# A minibinder against an alphaproteobacterial DUF4160 protein

The binder covers an exposed β-strand of the target, a DUF4160 domain-containing protein from Alphaproteobacteria, along with the helices and loops on either side. This surface mixes aromatic and aliphatic side chains with charged ones. All structures and binding changes here are computed from a model of the interface, and none is measured.

Target sequence: MNIQRPIRETPVEEEDFFDMSNLRPKHTGLPMVVWVSHRGRARHDAREKVCRTPGDRIDIDDMAVVGIRPTPTLIEGPLDAASLKLVQKWIVLNEATLIGYWDGELDTVEMLQRLQRI

Starting binder sequence: GTRLRIKPSVQLLSPNSDTYILNLHIESDDGSKYSFNFSEDKKDEIDAEAILDFIVYSLIEEGVIEEGEDPPEVLEAIEEMKELAKELKEELQ

The binder's third strand pairs with the target's through backbone hydrogen bonds to target Phe18, Met20 and Asn22. On one side, the binder's first helix meets target Trp35, Lys49, Ile58 and Ile60. On the other, its second strand and a loop reach the target helix carrying Leu112. Edits always refer to the binder, and each mutant is built on, and compared with, the best design so far.

## 1. S39Q + D44Y + F54I

The modelled interface deteriorates sharply. Gln39, on the pairing strand, reaches target Leu112 but lacks the serine's backbone bond to target Asn22. In the helix, Ile54 keeps only Trp35 of the target residues that phenylalanine touched, losing Met20, Asn22 and Ile58. Loop residue Tyr44 finds no lasting partner, and binder Leu13 lets go of target Gln113. The losses are too scattered to assign to one edit.

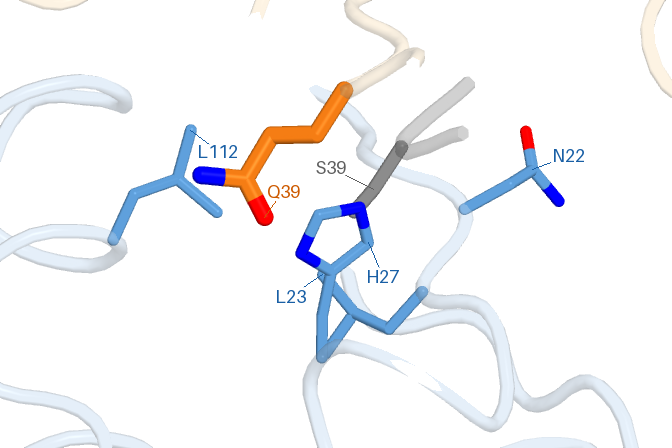
S39Q beside target Asn22, Leu23, His27 and Leu112, with the old side chain gray, the new one orange and target residues blue. Dashes in these pictures mark polar contacts in a single prediction; a bond that most other predictions lack is treated as absent in the text.

## 2. N23G + K33L + Y34F

Predicted affinity falls. On the pairing strand, Leu33 still lies against target Phe17 and adds a backbone bond to target Asp16, while Phe34 keeps the contact with target Phe18. Position 23 has no stable hold on the target in either form. The contacts do not explain the drop, though glycine may loosen the binder's second strand.

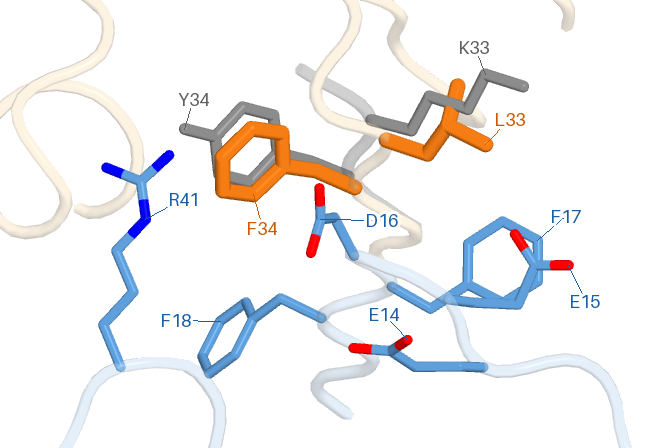
K33L + Y34F beside the target stretch from Glu14 to Phe18, and Arg41.

## 3. F38L + D44S

This pair brings a large fall in predicted affinity. Leu38 keeps the phenylalanine's contact with target Asn22 and adds Trp35, while Ser44 loses the aspartate's faint contact with target Lys26. The binder settles in a different position, and its Leu13 and Ile21 part from target Gln113 and Val109, respectively. That movement may cost more than the new contacts return.

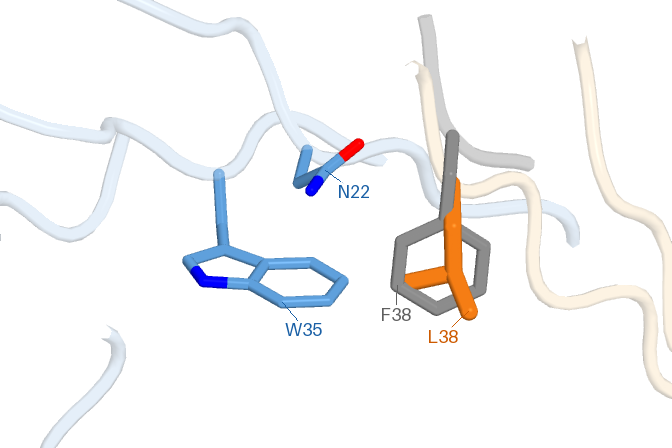
F38L with target Asn22 and Trp35.

## 4. S39V + E62M

The modelled interface improves, making this the best design so far. Val39 retains the backbone bond to target Asn22 and the contact with His27, and adds target Leu23 and Leu112. Valine favors strands and plausibly suits these leucines better than serine does. In the helix, Met62 replaces a charge beside target Phe18 with a nonpolar chain, and binder Asn37 gains a hydrogen bond to target Ser21. Either edit could be responsible, and both are carried forward.

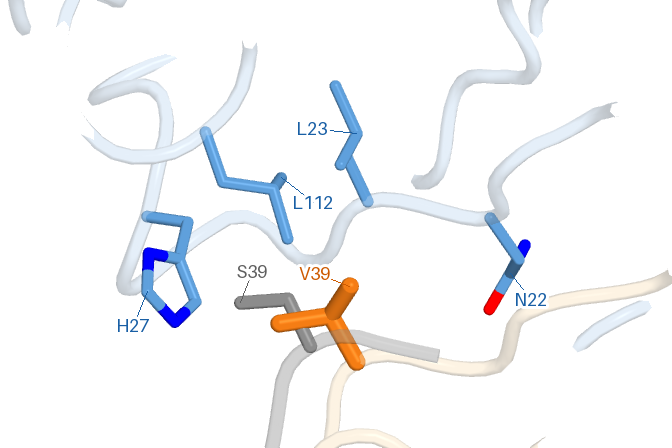
S39V among target Asn22, Leu23, His27 and Leu112.

## 5. S35L + V39I + Y57H

Predicted affinity drops steeply. Leu35 preserves the strand pairing but cannot hydrogen-bond to target Asp19 as serine did, and binder Asn37 loses its bond to that aspartate too. Ile39 gives up target Leu23 and His27, while His57, in the helix, keeps target Ile60 but loses Met63. A bulky nonpolar group crowding Asp19 is one possible cause.

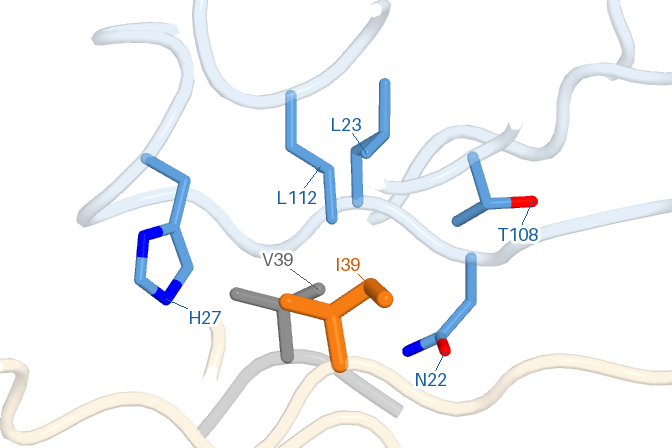
V39I with target Asn22, Leu23, His27, Thr108 and Leu112.

## 6. N37K + V39T + D53E

Here the modelled interface deteriorates greatly. Asn37, midway along the pairing strand, was hydrogen-bonded to target Asp19, Ser21, Thr108 and the Met20 backbone. Lysine trades this network for salt bridges with target Glu14 and Asp19, and the binder moves on the target. Thr39 makes polar bonds to target Asn22 and Arg24 but leaves Leu23 and His27. Position 53 only grazes target Ile60, before and after. The new charge pairs seem a poor substitute for the compact amide, although Thr39 may share the blame.

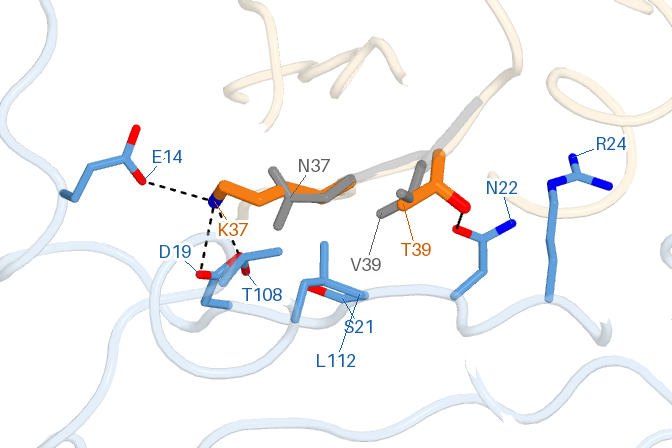
N37K + V39T near target Glu14, Asp19, Ser21, Asn22, Thr108 and Leu112, with the old binder superimposed on the new pose.

## 7. S35A + V39P + D53N

Predicted affinity is essentially unchanged, and the edits are not kept. Ala35 holds the strand pairing without a side-chain bond to target Asp19. Pro39, which has no backbone NH, loses the pairing with target Asn22 and touches only Leu112. Asn53 remains peripheral. Neither lost bond appears indispensable, which suggests that mutant 5 suffers from more than the missing Ser35 hydroxyl.

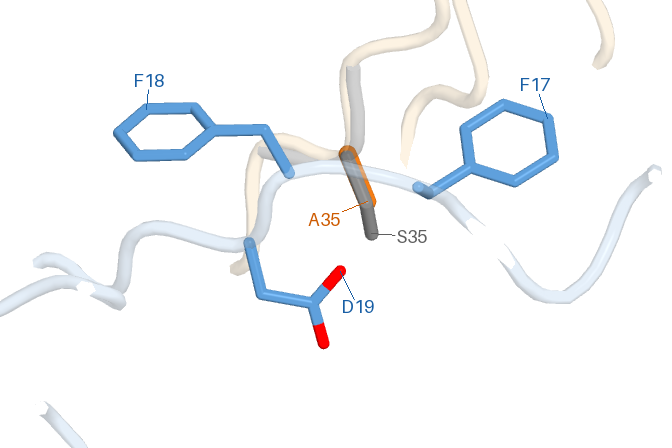
S35A opposite target Phe17, Phe18 and Asp19.

## 8. F38R + E40R + S58M

The modelled interface deteriorates. Both new strand arginines form salt bridges with target Asp56, and Met58, in the helix, makes fuller contact with target Met20 than serine did. However, Arg40 puts a positive charge next to target Arg24, formerly the glutamate's salt-bridge partner, and binder Val39 loses target Leu23. Repulsion may outweigh the gains, as may the loss of the ring at 38.

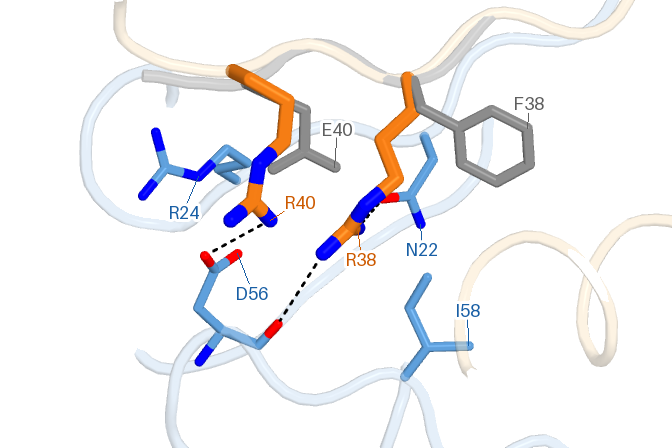
F38R + E40R with target Asn22, Arg24, Asp56 and Ile58.

## 9. L13F + A50L

With these larger side chains, predicted affinity falls. Loop residue Phe13 touches target Leu112 and Gln113 just as leucine did, and Leu50, in the helix, skims target Ile58 just as alanine did. Meanwhile, binder Thr19 and Val39 lose target His27, and binder Phe38 loses target Ile58. The added bulk appears to disturb neighboring contacts without making any new ones.

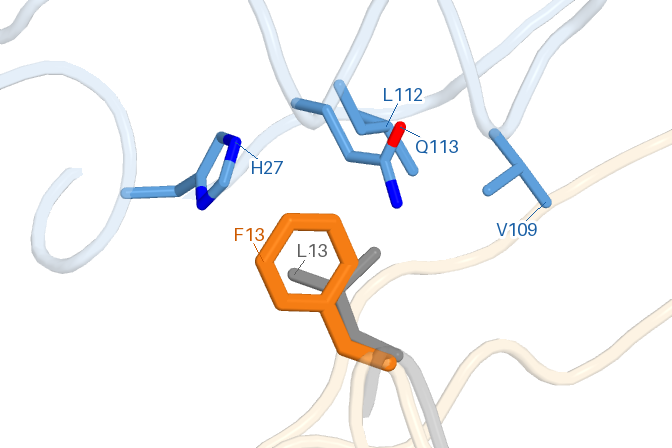
L13F near target His27, Val109, Leu112 and Gln113.

## 10. L13M + S35Q + N37T

A steep loss of predicted affinity follows. Met13 drops target Gln113, and Gln35 keeps a hydrogen bond to target Asp19 but loses Phe17. Thr37 also bonds to Asp19, yet lacks the asparagine's side-chain bonds to target Ser21, Thr108 and the Met20 backbone. Further along, binder Val39 unpairs from target Asn22. Threonine is probably too short to rebuild the network, though its effect is not isolated.

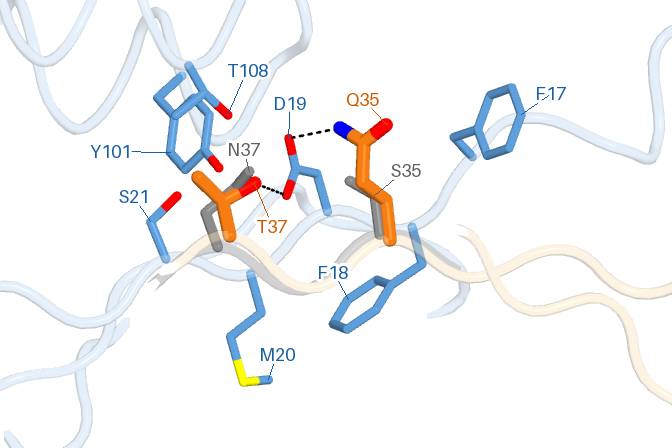
N37T + S35Q beside the target strand from Phe17 to Ser21, with Tyr101 and Thr108.

## 11. Y34I + S35M + N37Y

The modelled interface deteriorates severely. Ile34 only brushes target Phe18, where the tyrosine ring sat firmly. Met35 and Tyr37 preserve the backbone pairing, but the side-chain hydrogen bonds of both positions vanish. As in mutants 6 and 10, strand pairing at position 37 seems insufficient without the asparagine's polar contacts.

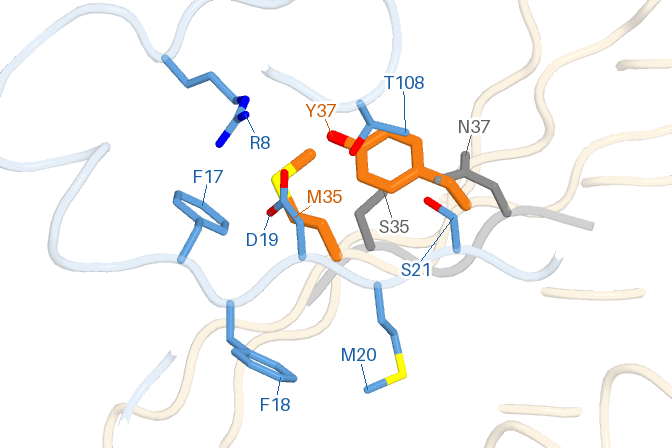
N37Y + S35M against the target strand from Phe17 to Ser21, with Arg8 and Thr108.

## 12. V39I + D53N + M62L

The modelled interface holds about level, so nothing is carried forward. Ile39 now keeps the backbone bond to target Asn22 and touches His27 and Leu112, missing only Leu23. Leu62 takes over the methionine's contact with target Phe18, and Asn53 stays marginal. Binder His25 and Lys33 lose target Phe17 at little apparent cost. Isoleucine can evidently fit at 39, pointing to the other edits, or their combination, in mutant 5.

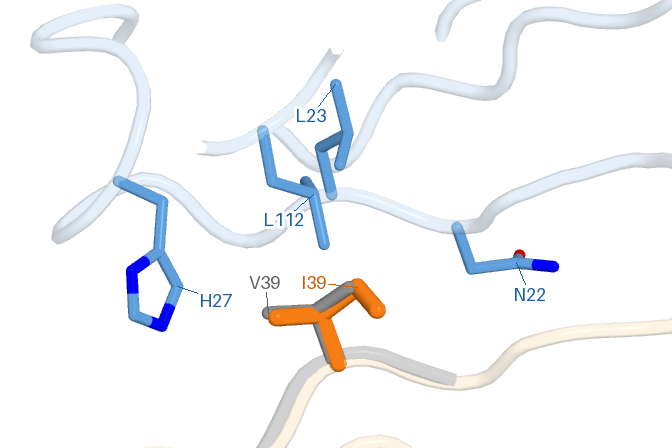
V39I among target Asn22, Leu23, His27 and Leu112.

## 13. K33R + V39R + Y57R

Predicted affinity falls heavily, and the model cannot place the binder reliably. Previously, Lys33 formed a salt bridge with target Glu15, Val39 lay among target Leu23, His27 and Leu112, and Tyr57 rested against target Ile60 and Met63. Long, charged side chains plausibly suit the last two sites poorly, but there are no trustworthy new contacts to check.

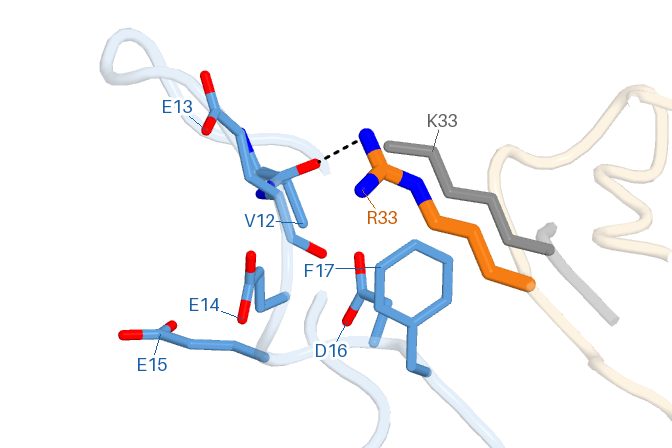
K33R beside the target stretch from Val12 to Phe17.

## 14. F54T + Y57S

Predicted affinity scarcely moves, and the best design so far stands. Thr54 keeps target Trp35 but gives up Met20, Ile58 and Ile60, while Ser57 keeps target Ile60 and loses Met63. The contacts do not explain why shedding both helix rings costs so little. The result cautions against blaming mutant 1 simply on a smaller residue at 54.

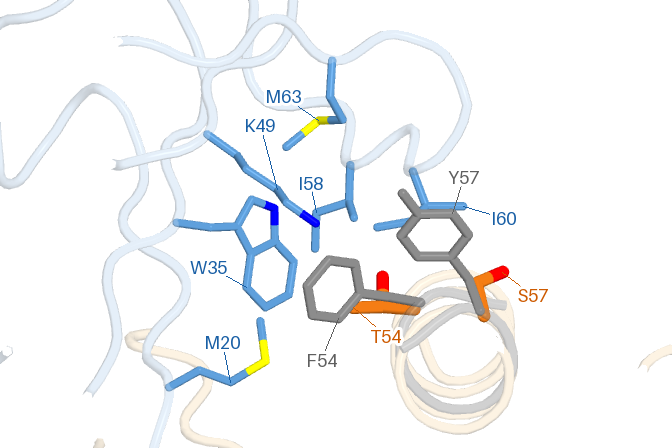
F54T + Y57S facing target Met20, Trp35, Lys49, Ile58, Ile60 and Met63.

## 15. A50P + D53E + V64L

There is no appreciable change in the modelled interface, and the edits are dropped. Pro50 touches target Arg57, where alanine grazed target Ile58. Glu53 remains at the fringe of target Ile60, and loop position 64 has no lasting target contact either way. These sites probably lie too far out to contribute much.

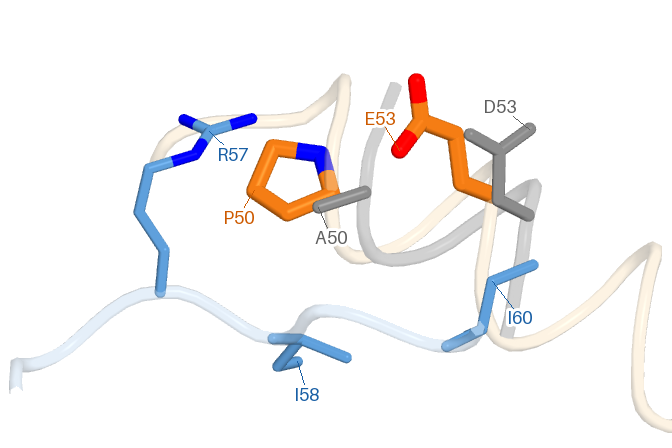
A50P + D53E near target Arg57, Ile58 and Ile60.

## 16. F36Y + E40L + M62F

Predicted affinity rises, and this becomes the best design so far. On the pairing strand, Tyr36 keeps the contact with target Met20. Leu40 gives up the salt bridge to target Arg24 but still lies against that residue, and binder Asp44 takes over the charge pairing. Phe62 brings an aromatic ring to target Phe18. Better nonpolar contact, with Arg24 still compensated, could explain the gain, though no edit is tested alone.

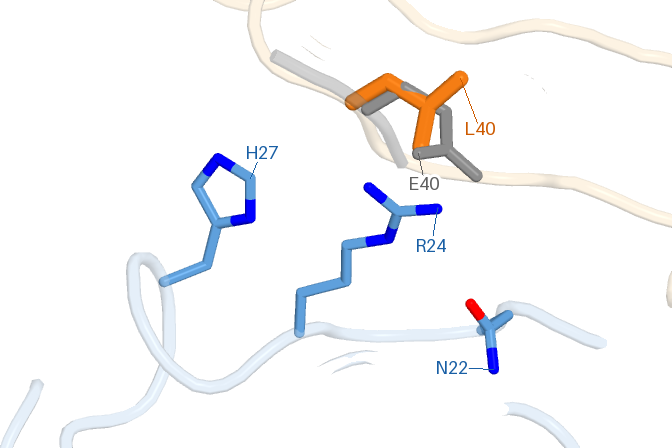
E40L with target Asn22, Arg24 and His27.

## 17. L40K + Y57W

The modelled interface deteriorates. Trp57 adds target Lys49 and Met63 to the tyrosine's contact with Ile60, but Lys40 brings a like charge close to target Arg24, and binder Val39 loses target Leu23. The parallel with mutant 8 suggests that a positive residue at 40 is the liability.

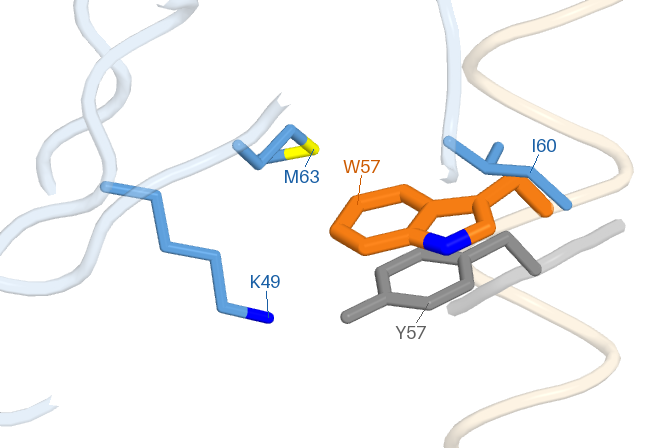
Y57W with target Lys49, Ile60 and Met63.

## The final design and what the target favors

Mutant 16 is the best design overall. It carries F36Y + S39V + E40L + E62F relative to the start, and its predicted affinity is much higher, with a confidently modelled interface.

Final binder sequence: GTRLRIKPSVQLLSPNSDTYILNLHIESDDGSKYSYNFVLDKKDEIDAEAILDFIVYSLIEFGVIEEGEDPPEVLEAIEEMKELAKELKEELQ

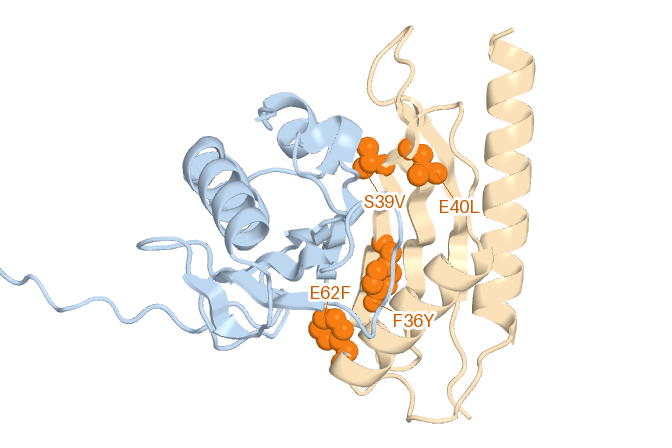
The whole final complex, with the target pale blue, the binder pale orange and side chains that differ from the start as orange spheres.

The predictions favor a binder strand, positions 33 to 39, paired with the target from Asp16 to Asn22. At its center they favor Asn37, hydrogen-bonded to target Asp19, Ser21 and Thr108. Every mutant replacing it fares far worse, though always alongside other edits. Position 35 appears to need a small residue, serine or alanine.

Around that core, the best modelled interface has a compact nonpolar side chain at 39 for target Leu23, His27 and Leu112, and leucine at 13 for target Leu112 and Gln113. Aromatic rings at 34 and 62 meet target Phe18, another at 36 meets Met20, and Phe38 reaches Trp35 and Ile58. Target Arg24 is served by leucine at binder position 40, with Asp44 supplying the opposite charge. Binder positions 53, 54 and 57 tolerate some substitutions.

The predictions argue against positive charge at 40, bulk at 35, and long polar side chains at 39. Extra contacts or salt bridges offer little when the central hydrogen-bond network is lost.